Interviewer: What surface does the binder cover on this Fervidibacillus iron-sulfur cluster assembly protein?

Target: MKIIERCYEELKYVFDPELAVNIVDLGLIDHIDLTDDHSVTVTMNVLEHTKKDDIACLVKGVKYALRFVDGIEKVKVNIVSNPSWTPERMNEQMKKQLIG

Starting binder: MSRRERRRILARALAHIFARALRYMRRRGRKRPDEELLEEALDYALDIYRQFPRADDGAFDSLYDALREDGGFGEEEARYIFEYIIDRLREFAR

Co-folded model of the target and the binder:
């Protein structure tokens, strides 16, 4: 399994505490970049009105989760609002559960 | 979501945090947890507990079982982690 794929598998154990849903299924992850220096940069959204403390918790969770991926020594997290998150970014199972 | 369901989700989330750390150490040939990694795991677990909606210490009743079932810990390991976690989380949760 490639390093980026392993990152996504580990991020399924990081979840939004308010919704009790993992951040991959919520569609919060925009993309993940791997560099030659064994660094990973995760570019992700947060849900509208997510509080500062909750954002810090998500960042901590991403960094924690990715330390378990062999070959990664450094993790950076970029929080972006452009493009903005929409419910269409959720997988179909989760969309049904949250939206109906 | 019922209070019982939220307690189970919280217990599993906490158990997974520590299970990932121990499985990682085992793959690297360690038999005992790295205390620095366990402290990092606990720090993250406390953030999760603080932010989880309507979190309460009833989740701790299920934590040992979650460590055994979802975490894949043997009896001795689950007991060690449970004792390490529960004292610190209960003090935070008061």

Designer: Its first two helices cover a helical face bearing target Tyr13, Cys57, Tyr64 and Phe68, and the loop around target Pro17. All structures and outcomes here are computed, not measured. Each trial alters the running best binder.

Interviewer: Binder Ala21 and Tyr24 touch target Phe68, and Glu40 meets target Tyr64 and Arg67. Would A21E+Y24E+E40W tighten or loosen the grip?

Designer: Loosen it greatly, the predictions say. No reliable pose emerges. Acids beside an aromatic ring and a lost salt bridge could both contribute.

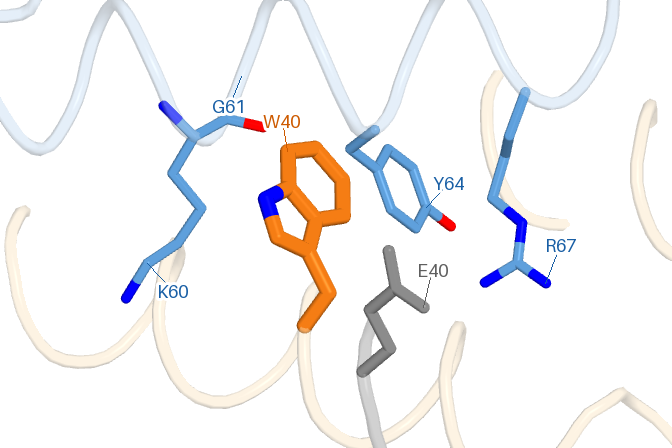
E40W, overlaid on the starting pose near target Tyr64 and Arg67, with old side chains gray, new ones orange and target residues blue. The close-ups each come from a single predicted structure, whose polar contacts are dashed; a bond that most other predictions lack is treated as absent in the text.

Interviewer: Binder Ile48 touches target Cys57, and Gln51 meets target Pro17, Asp53, Asp54 and Cys57. Would I48T+Q51M lose grip?

Designer: Yes, its predicted grip loosens. Thr48 loses contact, and Met51 gives up the hydrogen bond to target Asp53's backbone, which its side chain cannot donate.

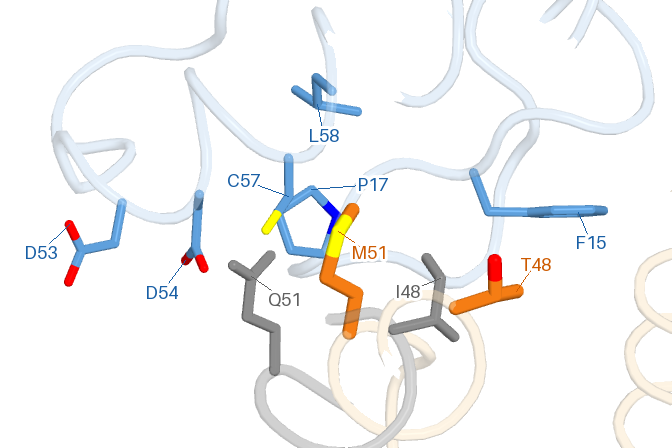
I48T+Q51M near target Pro17, Asp53 and Cys57.

Interviewer: Binder Tyr24 rests on target Phe68, and Ala41 on target Tyr64. How would Y24Q+A41F change engagement?

Designer: It weakens predicted engagement. Both keep their partners, but binder Ile17 loses its backbone hydrogen bond to target Tyr64. Perhaps the bulky phenylalanine shifts the helices.

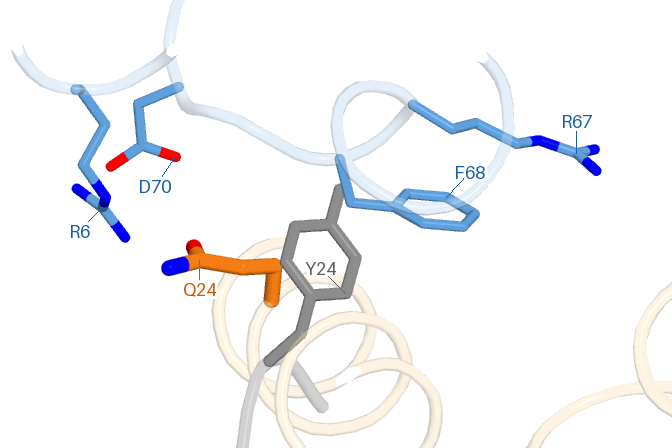
Y24Q near target Phe68.

Interviewer: Binder Leu37 touches target Arg67 and Phe68, Phe52 touches target Ala20, and Gln51 bonds to target Asp53. Is L37N+Q51M+F52Y likely to be stickier?

Designer: No, likely far less sticky. The model finds no convincing pose, possibly because nonpolar packing and a hydrogen bond go together.

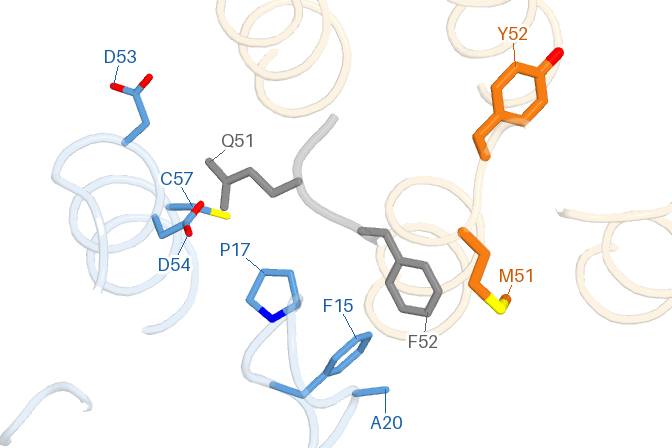
Q51M+F52Y, overlaid on the starting pose near target Pro17 and Ala20.

Interviewer: Binder Ala21 and Leu37 both touch target Phe68. Does A21L+L37E do anything to binding?

Designer: Yes, it weakens predicted binding. Leu21 still reaches that ring, but Glu37 makes no lasting contact, suggesting position 37 suits a hydrophobic side chain.

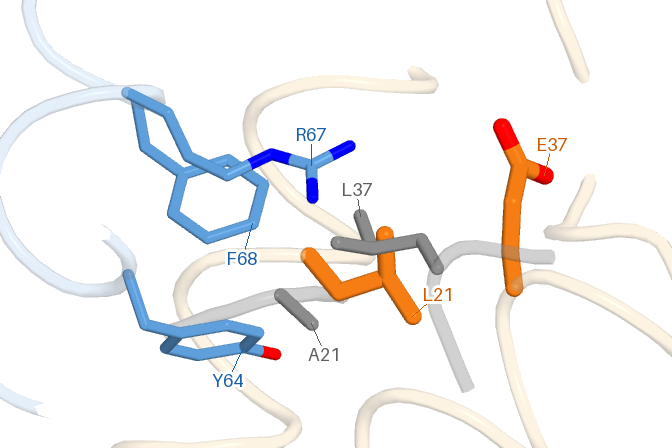
A21L+L37E near target Arg67 and Phe68.

Interviewer: Binder Asp47 pairs with target Lys60, and Gln51 lies against target Pro17 and Asp54. Does D47S+Q51Y raise, lower or preserve binding?

Designer: Raises it, by prediction, and both carry forward. Ser47 touches target Cys57, while Tyr51 lies on target Pro17 and Glu18 and hydrogen-bonds to Asp54. A ring with a polar tip plausibly suits this proline among acids.

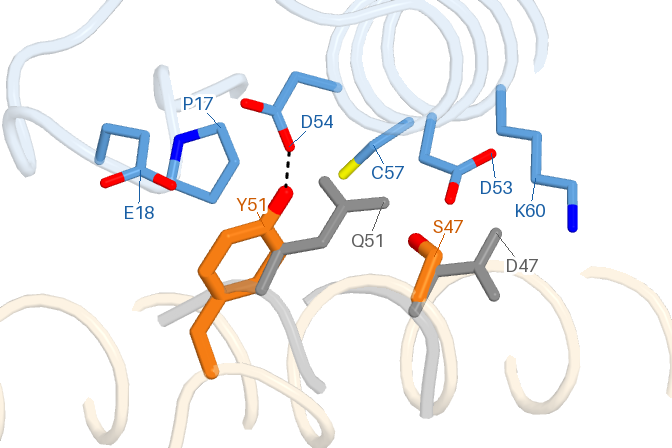
D47S+Q51Y near target Pro17, Asp54 and Cys57.

Interviewer: Binder Pro53 and Glu69 have no stable target contact in this design. Would P53R+E69R tighten or loosen the grip?

Designer: Neither, likely. The arginines find no steady partner, and the running best stands.

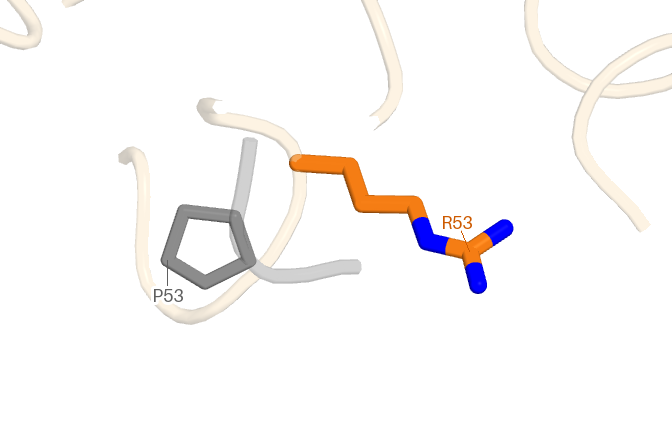
P53R, with no target residue close enough to draw.

Interviewer: Binder Ile17 packs and hydrogen-bonds with target Tyr64, and Glu40 pairs with target Arg67. Would I17Y+E40L lose grip?

Designer: Yes, the modelled grip loosens sharply, leaving no trustworthy pose. Tyrosine may crowd the site, and leucine cannot form the salt bridge.

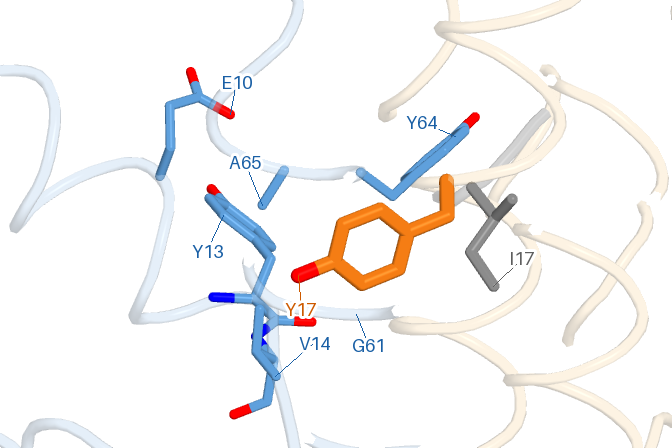
I17Y, overlaid on the earlier pose near target Tyr13 and Tyr64.

Interviewer: Binder Leu14 has no steady target contact, while Ala21 and Tyr24 touch target Phe68. How would L14I+A21L+Y24D change engagement?

Designer: It strengthens predicted engagement, and all three stay. Ile14 remains uninvolved, Leu21 grazes target Tyr64 and Phe68, and Asp24 still meets Phe68. Binder Arg27 gains a salt bridge to target Asp70, perhaps given room by the shorter residue 24.

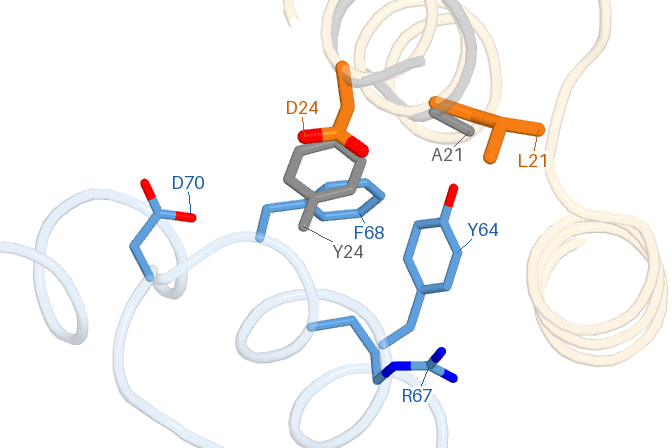
A21L+Y24D near target Phe68 and Asp70.

Interviewer: Binder Ser62 and Phe92 sit away from the interface. Is S62A+F92L likely to be stickier?

Designer: Yes, likely stickier, and it becomes the running best. Neither new residue engages the target, so contacts don't explain the gain.

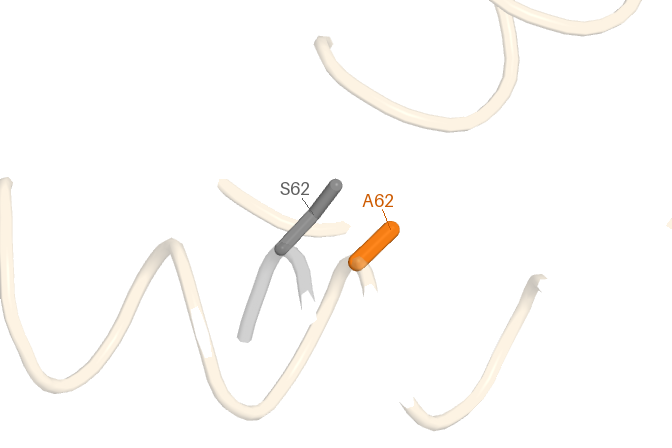
S62A, with no target residue close enough to draw.

Interviewer: Binder His16 leans on target Tyr13, and Arg50 has no steady partner. Does H16N+R50E do anything to binding?

Designer: Yes, computed binding weakens. Asn16 only brushes that tyrosine, and Glu50 stays unengaged. The added negative charge might suit the nearby acidic target surface poorly, but either substitution could be responsible.

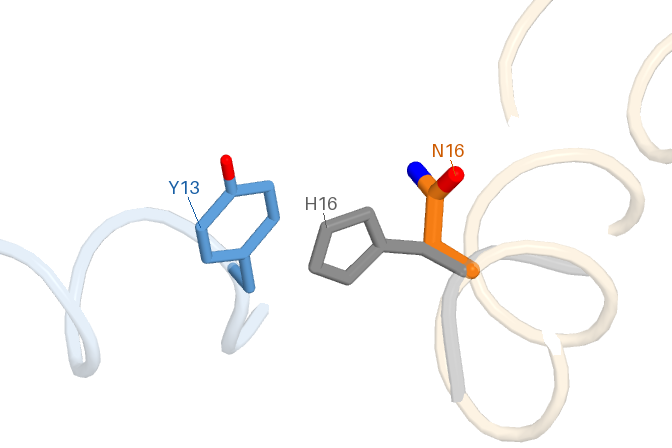
H16N beside target Tyr13.

Interviewer: Binder Ala13 touches target Phe15, His16 touches target Tyr13, and Tyr44 spans target Lys60, Gly61 and Tyr64. Does A13V+H16I+Y44L raise, lower or preserve binding?

Designer: Lowers it, in the model. All keep their partners, so the cause is unclear. Leucine may cover the space over target Gly61 less well than a flat ring.

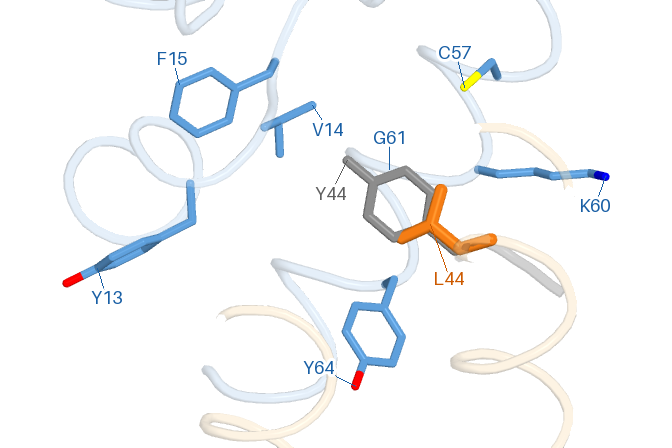
Y44L near target Lys60, Gly61 and Tyr64.

Interviewer: Binder Leu10 touches target Ala20, and Ala13 touches target Phe15. Would L10A+A13S tighten or loosen the grip?

Designer: Loosen it, as predicted here. Ala10 loses contact and Ser13 only skims the phenylalanine, suggesting this loop needs nonpolar cover.

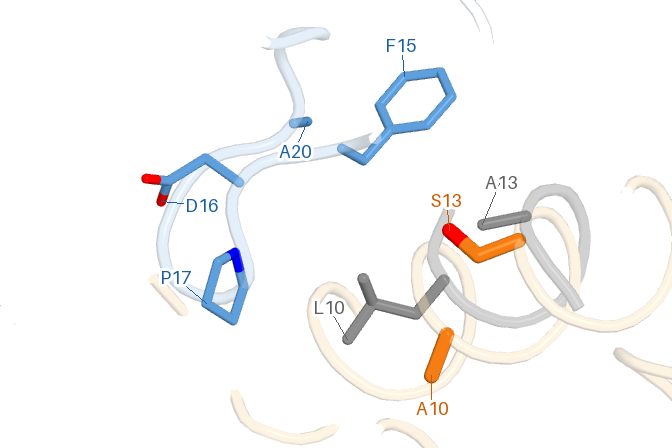
L10A+A13S near target Phe15 and Ala20.

Interviewer: Binder Asp24 touches target Phe68, and Ser47 touches target Cys57. Would restoring the originals, D24Y+S47D, lose grip?

Designer: Yes, the expected grip loosens. Asp47 regains its salt bridge to target Lys60 and Tyr24 meets Phe68, but binder Leu37 leaves target Tyr64. The restored bridge apparently doesn't compensate.

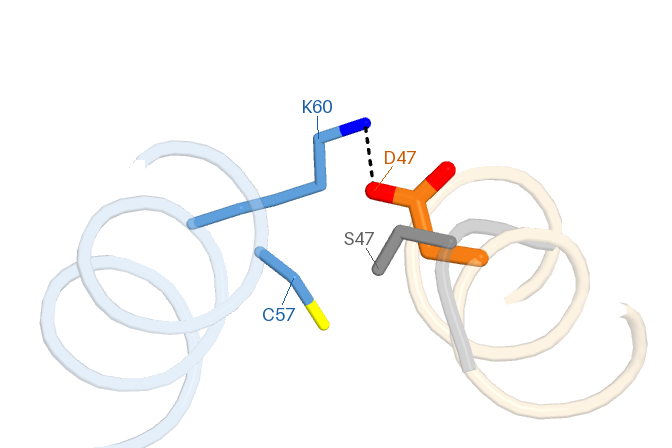
S47D near target Cys57 and Lys60.

Interviewer: Binder Asp43 pairs with target Lys60, and Tyr44 covers target Lys60, Gly61 and Tyr64. How would D43Y+Y44S change engagement?

Designer: It greatly weakens predicted engagement. Tyr43 just grazes target Cys57, and Ser44 keeps only target Tyr64. Losing both charge pairing and broad packing at the lysine probably explains it.

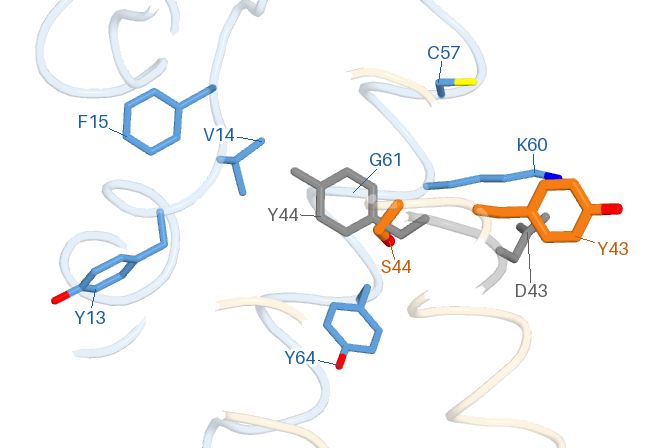
D43Y+Y44S near target Cys57, Lys60 and Tyr64.

Interviewer: Binder Arg20 pairs with target Glu10 and touches Phe68, while binder Glu40 pairs with target Arg67. Is R20V+E40R likely to be stickier?

Designer: No, likely much less sticky. Val20 keeps the ring contact, but both salt bridges vanish, and Arg40 sits near target Arg67, where like charges should repel.

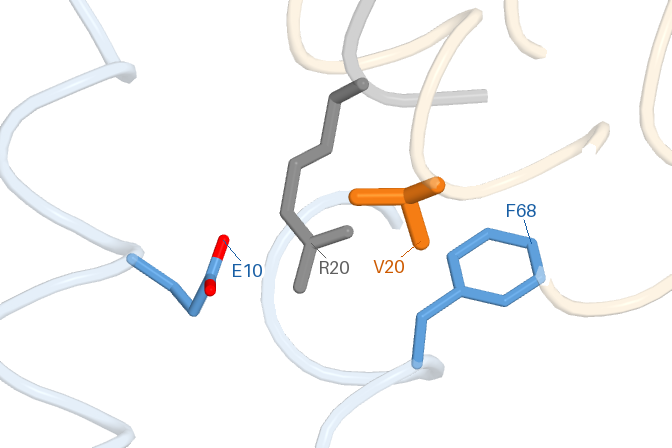
R20V near target Glu10 and Phe68.

Interviewer: Binder Tyr44 lies over target Gly61, Ser47 touches target Cys57, and Tyr51 bonds to target Asp54. Does Y44V+S47Y+Y51K do anything to binding?

Designer: Yes, modelled binding weakens. Val44 keeps its partners, Tyr47 reaches target Pro17, Asp54, Cys57 and Leu58, and Lys51 pairs with target Glu18 and Asp54. These gains may not repay removing the rings at 44 and 51.

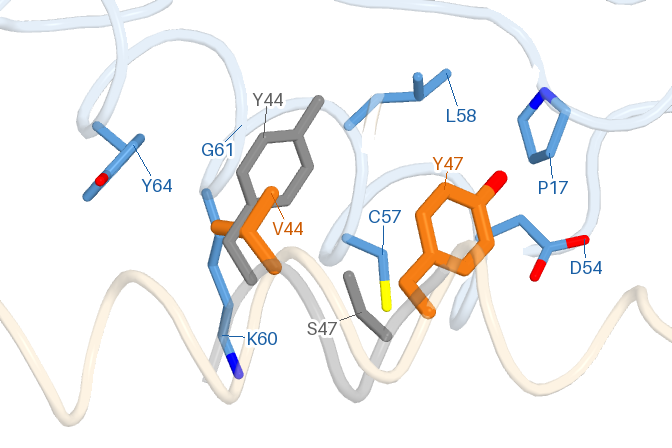
Y44V+S47Y near target Pro17, Cys57 and Gly61.

Interviewer: Binder His16 rests on target Tyr13, and Ala19 has no steady partner. Does H16N+A19V raise, lower or preserve binding?

Designer: Raises it, by prediction, and both are kept. Val19 stays out of contact, while Asn16 and now binder Arg20 meet target Tyr13. Since H16N also appeared in a losing trial, its companion may matter, though contacts don't show how.

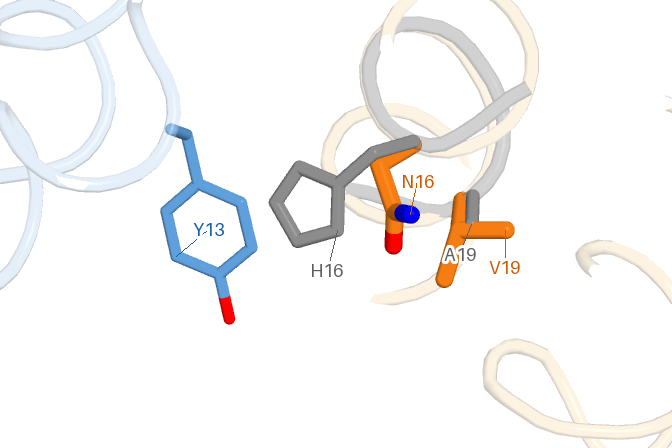
H16N+A19V near target Tyr13.

Interviewer: Which design is best overall?

Designer: The one carrying L14I+H16N+A19V+A21L+Y24D+D47S+Q51Y+S62A+F92L. It has a confident modelled interface and far better predicted binding than the start.

Final binder: MSRRERRRILARAIANIFVRLLRDMRRRGRKRPDEELLEEALDYALSIYRYFPRADDGAFDALYDALREDGGFGEEEARYIFEYIIDRLRELAR

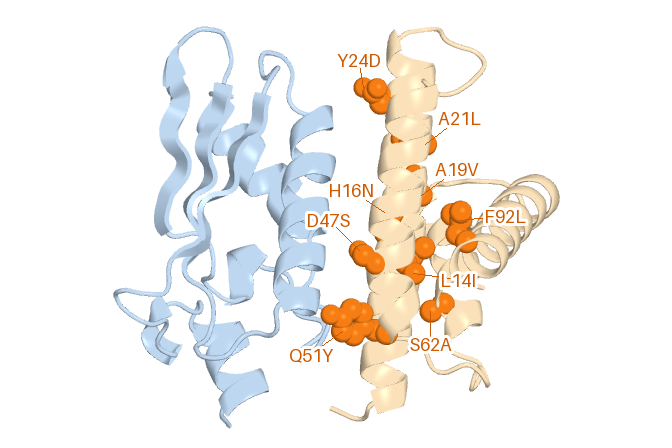
The final complex, with target pale blue, binder pale orange and changed side chains as orange spheres.

Interviewer: What does this target want from a binder?

Designer: The predictions favor binder Ile17, Leu37 and Tyr44 packed around target Tyr64, with nonpolar Ile9, Leu10 and Ala13 covering the loop from target Phe15 to Ala20. They favor a small residue at binder position 47 together with a tyrosine at 51, reaching target Pro17 and Asp54.

Around that packing, they favor complementary charges: binder Arg20 with target Glu10, Glu40 with target Arg67, Asp43 with target Lys60, and Arg27 and Arg28 with target Asp70.

Substitutions came in groups, so individual blame is uncertain. Still, the predictions argue against removing the acids at binder positions 40 and 43, making 37 polar, enlarging 17, or shrinking 10 and 44.